# Substitutions in a nanobody against a DUF2442 domain-containing protein

The target is a DUF2442 domain-containing protein from Acidobacteriota.

Target sequence: MIKIIEARALSPYRLYVKFSDGEEGEIDLSALAGQGVFAAWNDPEFFKRVHISSTGRSLEWGNLIDLCADSLYMSLTGQSPQELFPKLAHEGMRA

Starting nanobody, numbered sequentially: QVQLVQSGGGLVQAGGSLRLSCAASVRFSSLFLMGWYRQAPGKQRELVADITYRGSTNYADSGKGRFTISRDNAKNTVYLQMNRLKPEDTAVYYCHALLVSVGATEAWGQGTQVTVSS

In silico complex, binder last:
């Protein structure tokens, strides 16, 4: 399973991330801004205080916002959920 | 595409309860956020509640203290428990997810009518 090994805020609402498989780059989260729980990012200092969870499986902002590594990875790479998890029950049978 | 399939809803008397369900066609971990919006006739669609992957919740004032959002990651399903319903809760309720896909950043359920009679 992939993990986040580096993350930092570049600007509201952009992040740099690096994953355990070597994928890295910038993710633009502006489409989330102001929606639901993400309204907390209206404070740019709060957005800057992103950190990687102890398991590397999420990015977190205090106890209010979290984004899973899987969703961030798909945002970075452009993969769909079907491409990333096409058949967890069947993946071993084809390979 | 991500599909969100809703269940629940219907007609209920004031003071009653309903539970809405929304199943996603993909793992919840692949979504940035899931939640519920509602739209009453002649009004704009408004947030009701949302929930993050780790279970952090956010509620609009209108349902705070009466509505509870929850999730079951094994079933890729989010729930909205609505208690002490009022006539002003009458609306079409929509499941919503934020995601990343070419050409789309969100998905919506089909909507379900909730009608609260006095």
């Amino acid at each position: 399973m992939i993990k986040i090994i580096e993350a930092r805020a570049l600007s509201p609402y952009r992040l740099y991330v690096k994953f355990s498989d070597g994928e890295e780059g910038e993710i633009d989260l502006s489409a989330l801004a102001g929606q639901g729980v993400f309204a907390a990012w209206n404070d740019p200092e709060f957005f800057k205080r992103v950190h990687i969870s102890s398991t590397g499986r999420s990015l977190e902002w205090g106890n209010l916002i979290d984004l899973c590594a899987d969703s961030l990875y798909m945002s970075l790479t452009g993969q769909s959920p079907q491409e990333l998890f096409p058949k967890l029950a069947h993946e071993g049978m084809r390979a | 595409q991500v599909q969100l399939v809703q269940s629940g809803g219907g007609l209920v008397q004031a003071g009653g309860s309903l539970r809405l369900s929304c199943a996603a066609s993909v793992r919840f971990s692949s979504l940035f956020l899931m939640g519920w919006y509602r739209q009453a006739p002649g009004k704009q669609r408004e947030l009701v509640a949302d929930i993050t992957y780790r279970g952090s919740t956010n509620y609009a004032d209108s349902g705070k203290g009466r509505f509870t959002i929850s999730r079951d990651n094994a079933k890729n399903t989010v729930y909205l428990q609505m208690n002490r319903l009022k006539p002003e809760d009458t609306a079409v309720y929509y499941c919503h997810a934020l995601l990343v896909s070419v050409g789309a950043t969100e998905a919506w359920g089909q909507g379900t009518q909730v009608t609260v009679s006095s």

All structures and binding outcomes here are computed predictions, not measurements.

## Step 1: Phe32His + Tyr53Arg

The Phe32His + Tyr53Arg variant is predicted to bind far worse than its parent, the starting design. In the parent, Phe32 of CDR1 sits among target Leu29, Leu32, Leu67, Ser71 and Leu72, while Tyr53 of CDR2 rests against target Cys68. The variant cannot be placed reliably. Histidine probably suits the leucine-rich pocket poorly, but either substitution could be responsible.

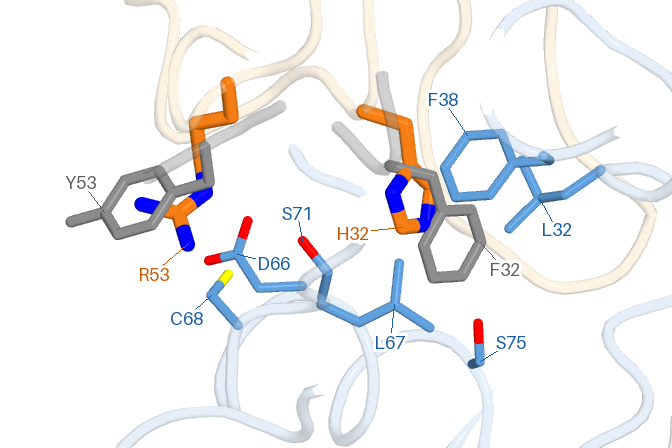
Phe32His + Tyr53Arg near target Leu32, Leu67, Cys68 and Ser71, with old side chains gray, new ones orange and target residues blue. Dashes in these pictures mark polar contacts in a single prediction; the discussion ignores those that don't recur across predictions.

## Step 2: Leu31Thr + His96Leu

Bearing Leu31Thr + His96Leu, the binder is expected to bind much less strongly. The parent's Leu31 (CDR1) only grazes target Ser71, as His96 (CDR3) does target Gln35. Such marginal contacts do not explain why the variant lacks a dependable pose.

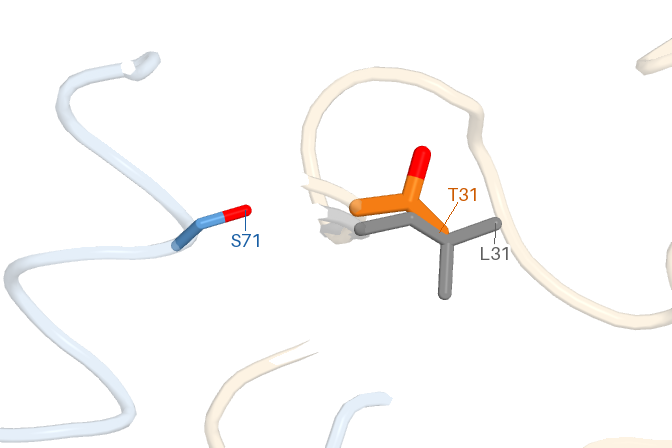
Leu31Thr beside target Ser71.

## Step 3: Arg54Tyr + Gly55Tyr

Against the parent, Arg54Tyr + Gly55Tyr is predicted to leave a far poorer binder, with no trustworthy pose. Arg54 of CDR2 forms a salt bridge with target Glu60 and a backbone hydrogen bond to target Asp66, which binder Gly55 brushes. Lost charge, crowding by the rings or lost glycine flexibility could each contribute.

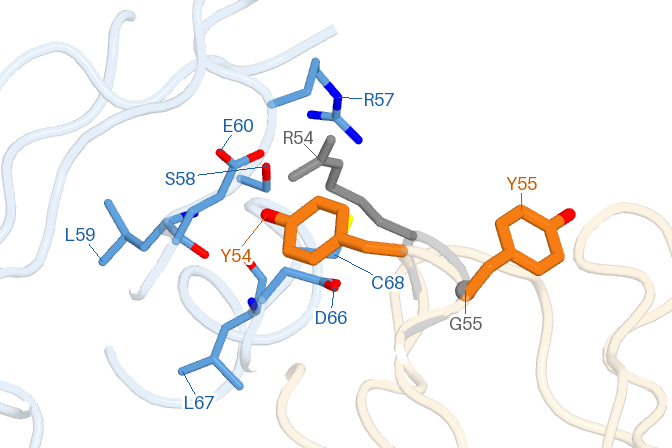
Arg54Tyr + Gly55Tyr laid onto the parent's pose, near target Glu60 and Asp66.

## Step 4: Leu98Thr

Once Leu98Thr is in the sequence, predicted affinity is about the same, and the parent stays. Leu98 of CDR3 contacts target Leu32, Gln35 and Phe38. The shorter threonine keeps only Leu32, while binder Thr52 gains contact with target Val37. Leucine's full reach appears dispensable.

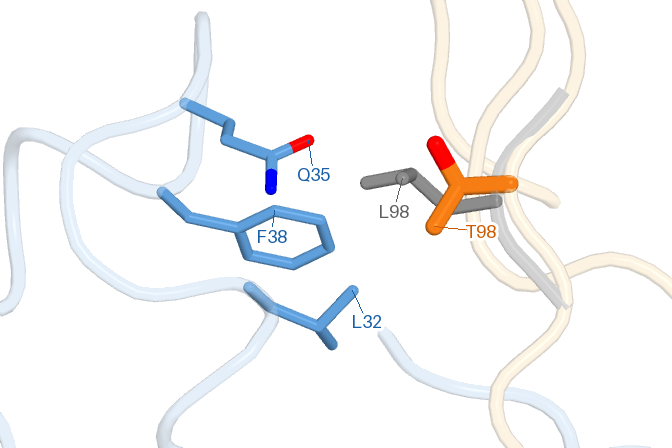
Leu98Thr with target Leu32, Gln35 and Phe38.

## Step 5: Thr52Ser

Thr52Ser likely loses to the parent on binding. Thr52 of CDR2 both hydrogen-bonds to and nestles against Asp66, on a target strand. Serine keeps the bond but loses the close fit, suggesting that threonine's methyl group matters. In CDR1, Ser29 and Leu31 gain backbone hydrogen bonds to target Ser71, but Ser30 loses target Met74.

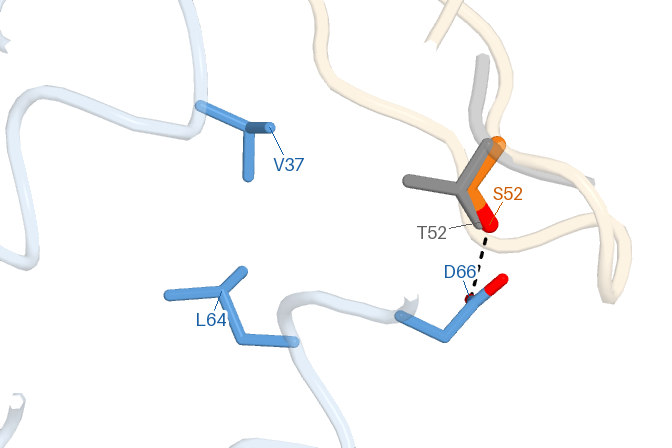
Thr52Ser with target Val37, Leu64 and Asp66.

## Step 6: Thr52Asn

The Thr52Asn variant is predicted to bind far worse, and its position on the target is uncertain. Asparagine can form hydrogen bonds but is longer than threonine and lacks its methyl branch. Together with serine's result, this suggests that the site beside target Asp66 selects for shape as well as polarity.

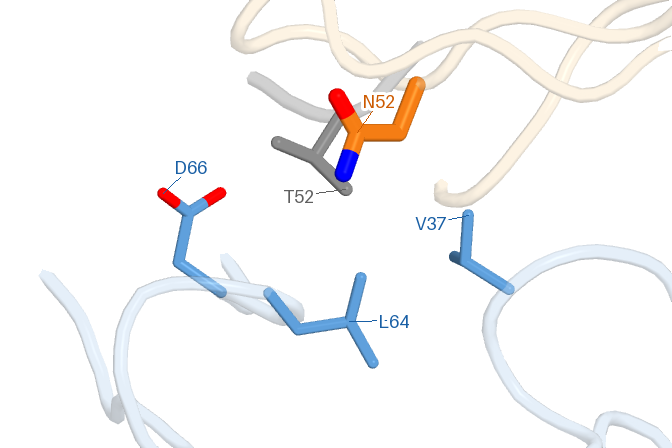
Thr52Asn with target Val37, Leu64 and Asp66.

## Step 7: Ser56Arg

Bearing Ser56Arg, the binder is predicted to bind much more strongly, and it becomes the parent. Ser56 of CDR2 hydrogen-bonds to the backbone of target Asn63 and Leu64. Arginine keeps the Asn63 bond, lies along both residues and adds salt bridges to target Glu60 and Asp66. Its length and positive charge appear well matched to this acidic patch.

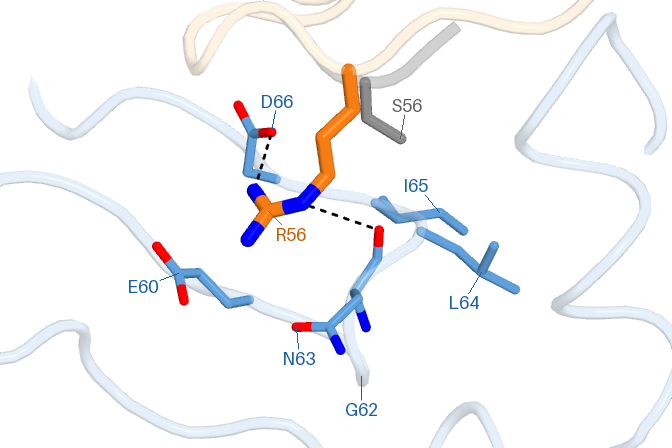
Ser56Arg with target Glu60, Asn63, Leu64 and Asp66.

## Step 8: Thr52Asn with Arg56 present

Against the new parent, Thr52Asn is again predicted to leave a far poorer binder without a reliable pose. The salt bridges available to binder Arg56 apparently cannot make up for losing threonine's fit against target Asp66.

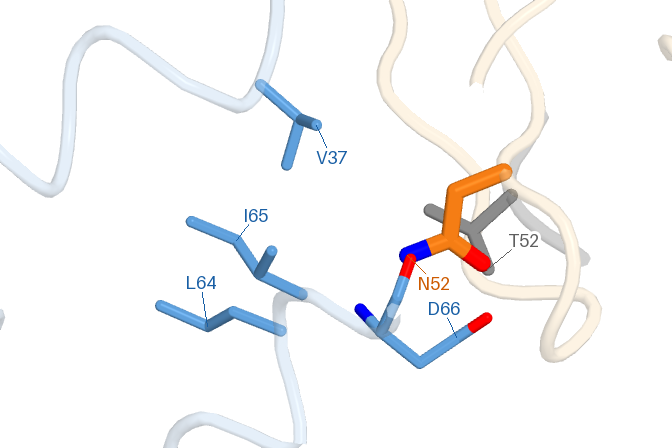
Thr52Asn laid onto the parent's pose, near target Val37, Leu64 and Asp66.

## Step 9: His96Gln + Val102Thr

With His96Gln + Val102Thr in CDR3, predicted affinity is higher, and both are carried forward. Gln96 hydrogen-bonds to Gln35 in a target loop, which histidine only skimmed. Thr102 gives up valine's contact with target Gly78, and binder Ala104 replaces Thr105 against target Ala31. The new hydrogen bond is a plausible cause, but neither substitution is tested alone.

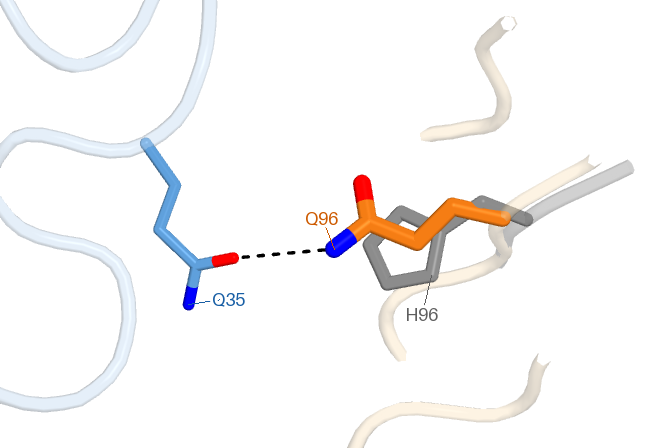
His96Gln beside target Gln35.

## Step 10: Val100Pro

Val100Pro likely wins on binding, and the variant becomes the parent. Val100 of CDR3 touches target Ser75, whereas proline spreads across Ser71, Met74 and Ser75 of that helix. Binder Thr105 also takes back target Ala31 from Ala104. The ring probably fits the helix surface better and may stiffen the loop.

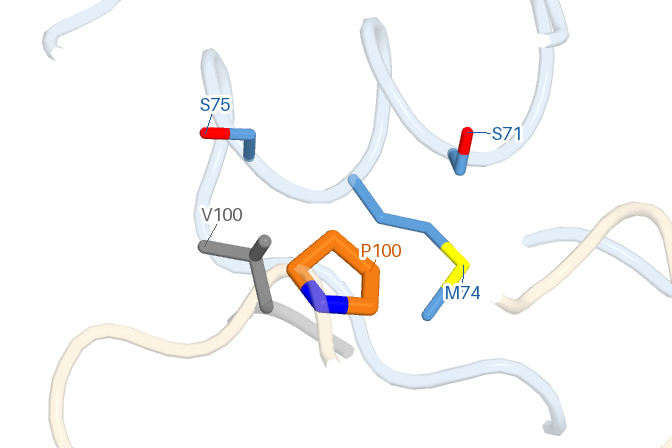
Val100Pro with target Ser71, Met74 and Ser75.

## Step 11: Leu98Tyr

The Leu98Tyr variant is predicted to bind far worse. Tyrosine keeps target Leu32 and hydrogen-bonds to target Gln35, but loses target Phe38. Binder Gln96 loses its own bond to Gln35, and binder Leu47 and Thr105 leave target Gly36 and Ala31, although Ser101 and Ala104 gain contacts. Since threonine also loses Phe38 without a predicted penalty, the likelier problem is a bulky ring disturbing its neighbors.

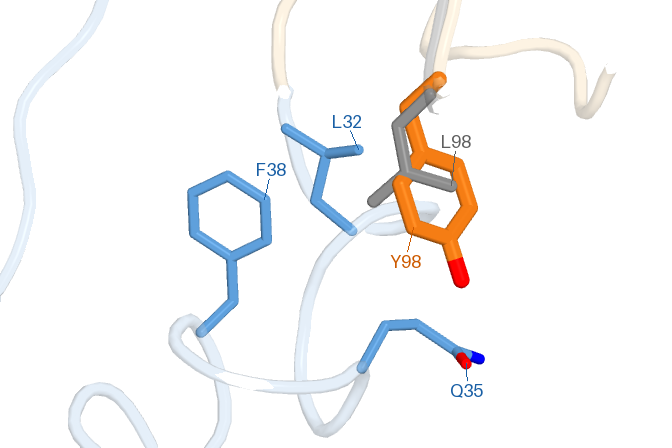
Leu98Tyr with target Leu32, Gln35 and Phe38.

## Step 12: Arg54Lys

Bearing Arg54Lys, the binder is expected to bind with about unchanged strength, so arginine stays. Lysine reproduces the salt bridge to target Glu60, along with the backbone hydrogen bond and close contact with target Asp66. Either long, positive side chain seems to serve.

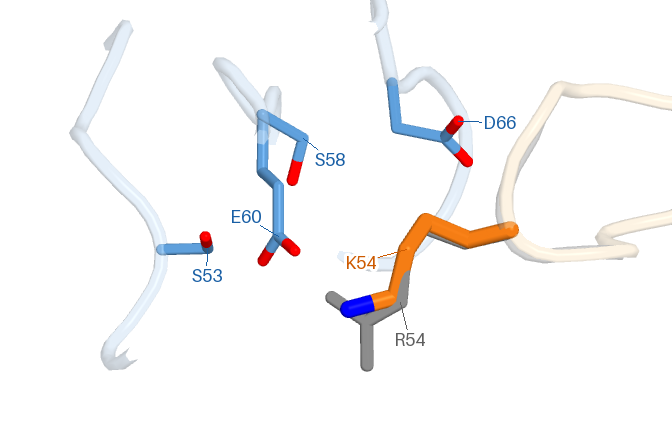
Arg54Lys with target Glu60 and Asp66.

## Step 13: Ser29Arg

Against the parent, Ser29Arg is predicted to leave a poorer binder. Ser29 of CDR1 hydrogen-bonds to target Asp70, touches target Cys68 and pairs backbone to backbone with target Ser71. Arginine keeps that pairing and forms a salt bridge with Asp70, but loses Cys68 and approaches target Arg57. Repulsion between the like charges may outweigh the bridge.

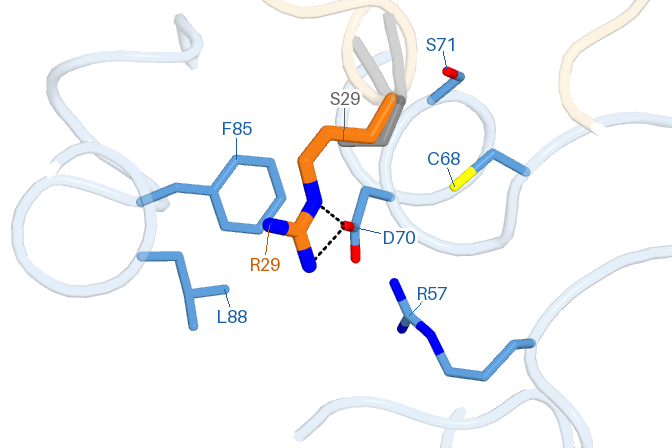
Ser29Arg with target Arg57, Cys68, Asp70 and Ser71.

## Step 14: Phe32Val

Once Phe32Val is in the sequence, predicted affinity is far lower. Valine retains target Leu32 and Leu67 and picks up Phe38, but no longer reaches Leu29, Ser71 or Leu72. Binder Gln96 and Thr105 also lose their hold on target Gln35 and Ala31. Hydrophobicity alone seems insufficient for a pocket that phenylalanine fills more completely.

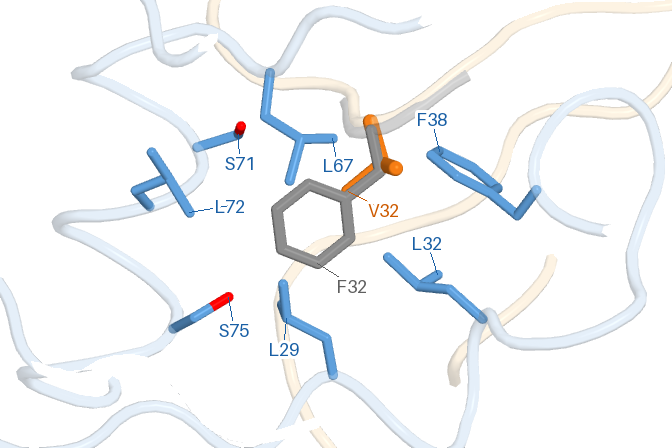
Phe32Val with target Leu29, Leu32, Phe38, Leu67, Ser71 and Leu72.

## Step 15: Phe32Lys + Tyr53Thr

Phe32Lys + Tyr53Thr likely loses on binding by a wide margin, and no credible pose emerges. Lysine would bring a charge among the target's leucines, and threonine removes the binder's ring beside target Cys68. The result agrees with the other Phe32 variants but does not isolate the role of Tyr53.

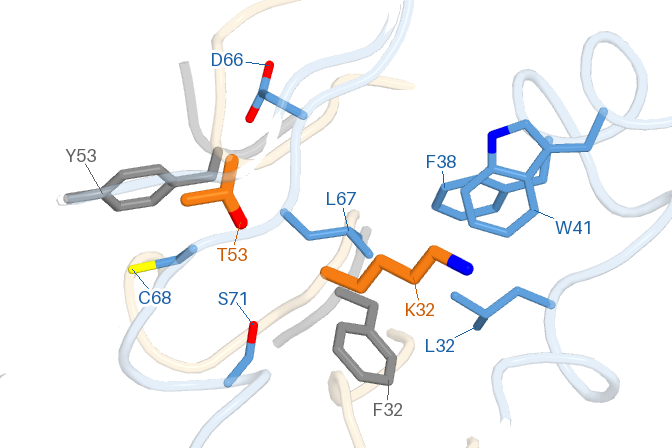
Phe32Lys + Tyr53Thr laid onto the parent's pose, near target Leu32, Asp66, Leu67 and Cys68.

## Step 16: Leu31Val + Leu33Phe

The Leu31Val + Leu33Phe variant is predicted to bind far worse. Both CDR1 positions keep their partners: Val31 grazes target Ser71, and Phe33 meets target Val37 and Phe38. However, binder Leu47, Gln96 and Leu98 lose their interactions with target Gly36, Gln35 and Phe38, respectively. The larger ring may displace these residues, though valine could also contribute.

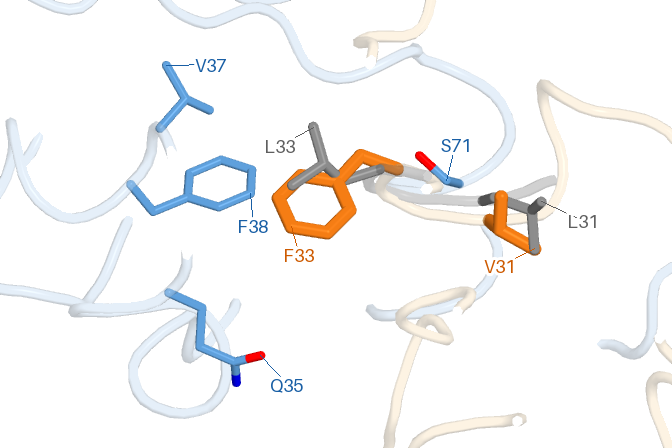
Leu31Val + Leu33Phe with target Gln35, Val37, Phe38 and Ser71.

## Final design

The best design carries Ser56Arg + His96Gln + Val100Pro + Val102Thr. It has a confidently modelled interface and is predicted to bind far better than the starting nanobody.

Final sequence: QVQLVQSGGGLVQAGGSLRLSCAASVRFSSLFLMGWYRQAPGKQRELVADITYRGRTNYADSGKGRFTISRDNAKNTVYLQMNRLKPEDTAVYYCQALLPSTGATEAWGQGTQVTVSS

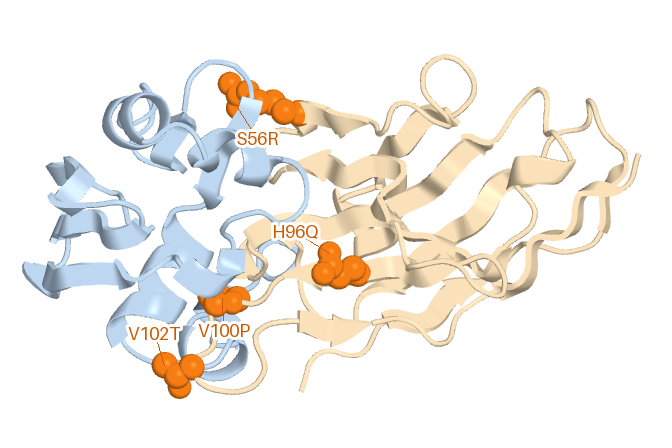
The final complex, with the target pale blue, the binder pale orange and side chains that differ from the start as orange spheres.

## What the target wants from a binder

The predictions favor a large hydrophobic side chain, phenylalanine, at binder position 32 to fill the target's leucine-rich pocket. At the target's acidic Glu60 and Asp66, they favor a CDR2 with arginine at 56, arginine or lysine at 54, and a snugly fitting threonine at 52.

In CDR3, they favor proline at 100 against the target helix bearing Ser71, Met74 and Ser75, and leucine or threonine at 98. Glutamine at 96, bonded to target Gln35, is supported only together with threonine at 102.

They disfavor shrinking or charging binder Phe32, replacing Thr52 with serine or asparagine, and putting arginine in place of the small, polar Ser29 near target Arg57. Aromatic bulk near target Gln35 and Phe38 is also disfavored at binder position 98, and possibly at 33. A new salt bridge or hydrogen bond appears to help only when it suits the surrounding charges and leaves neighboring interactions largely intact.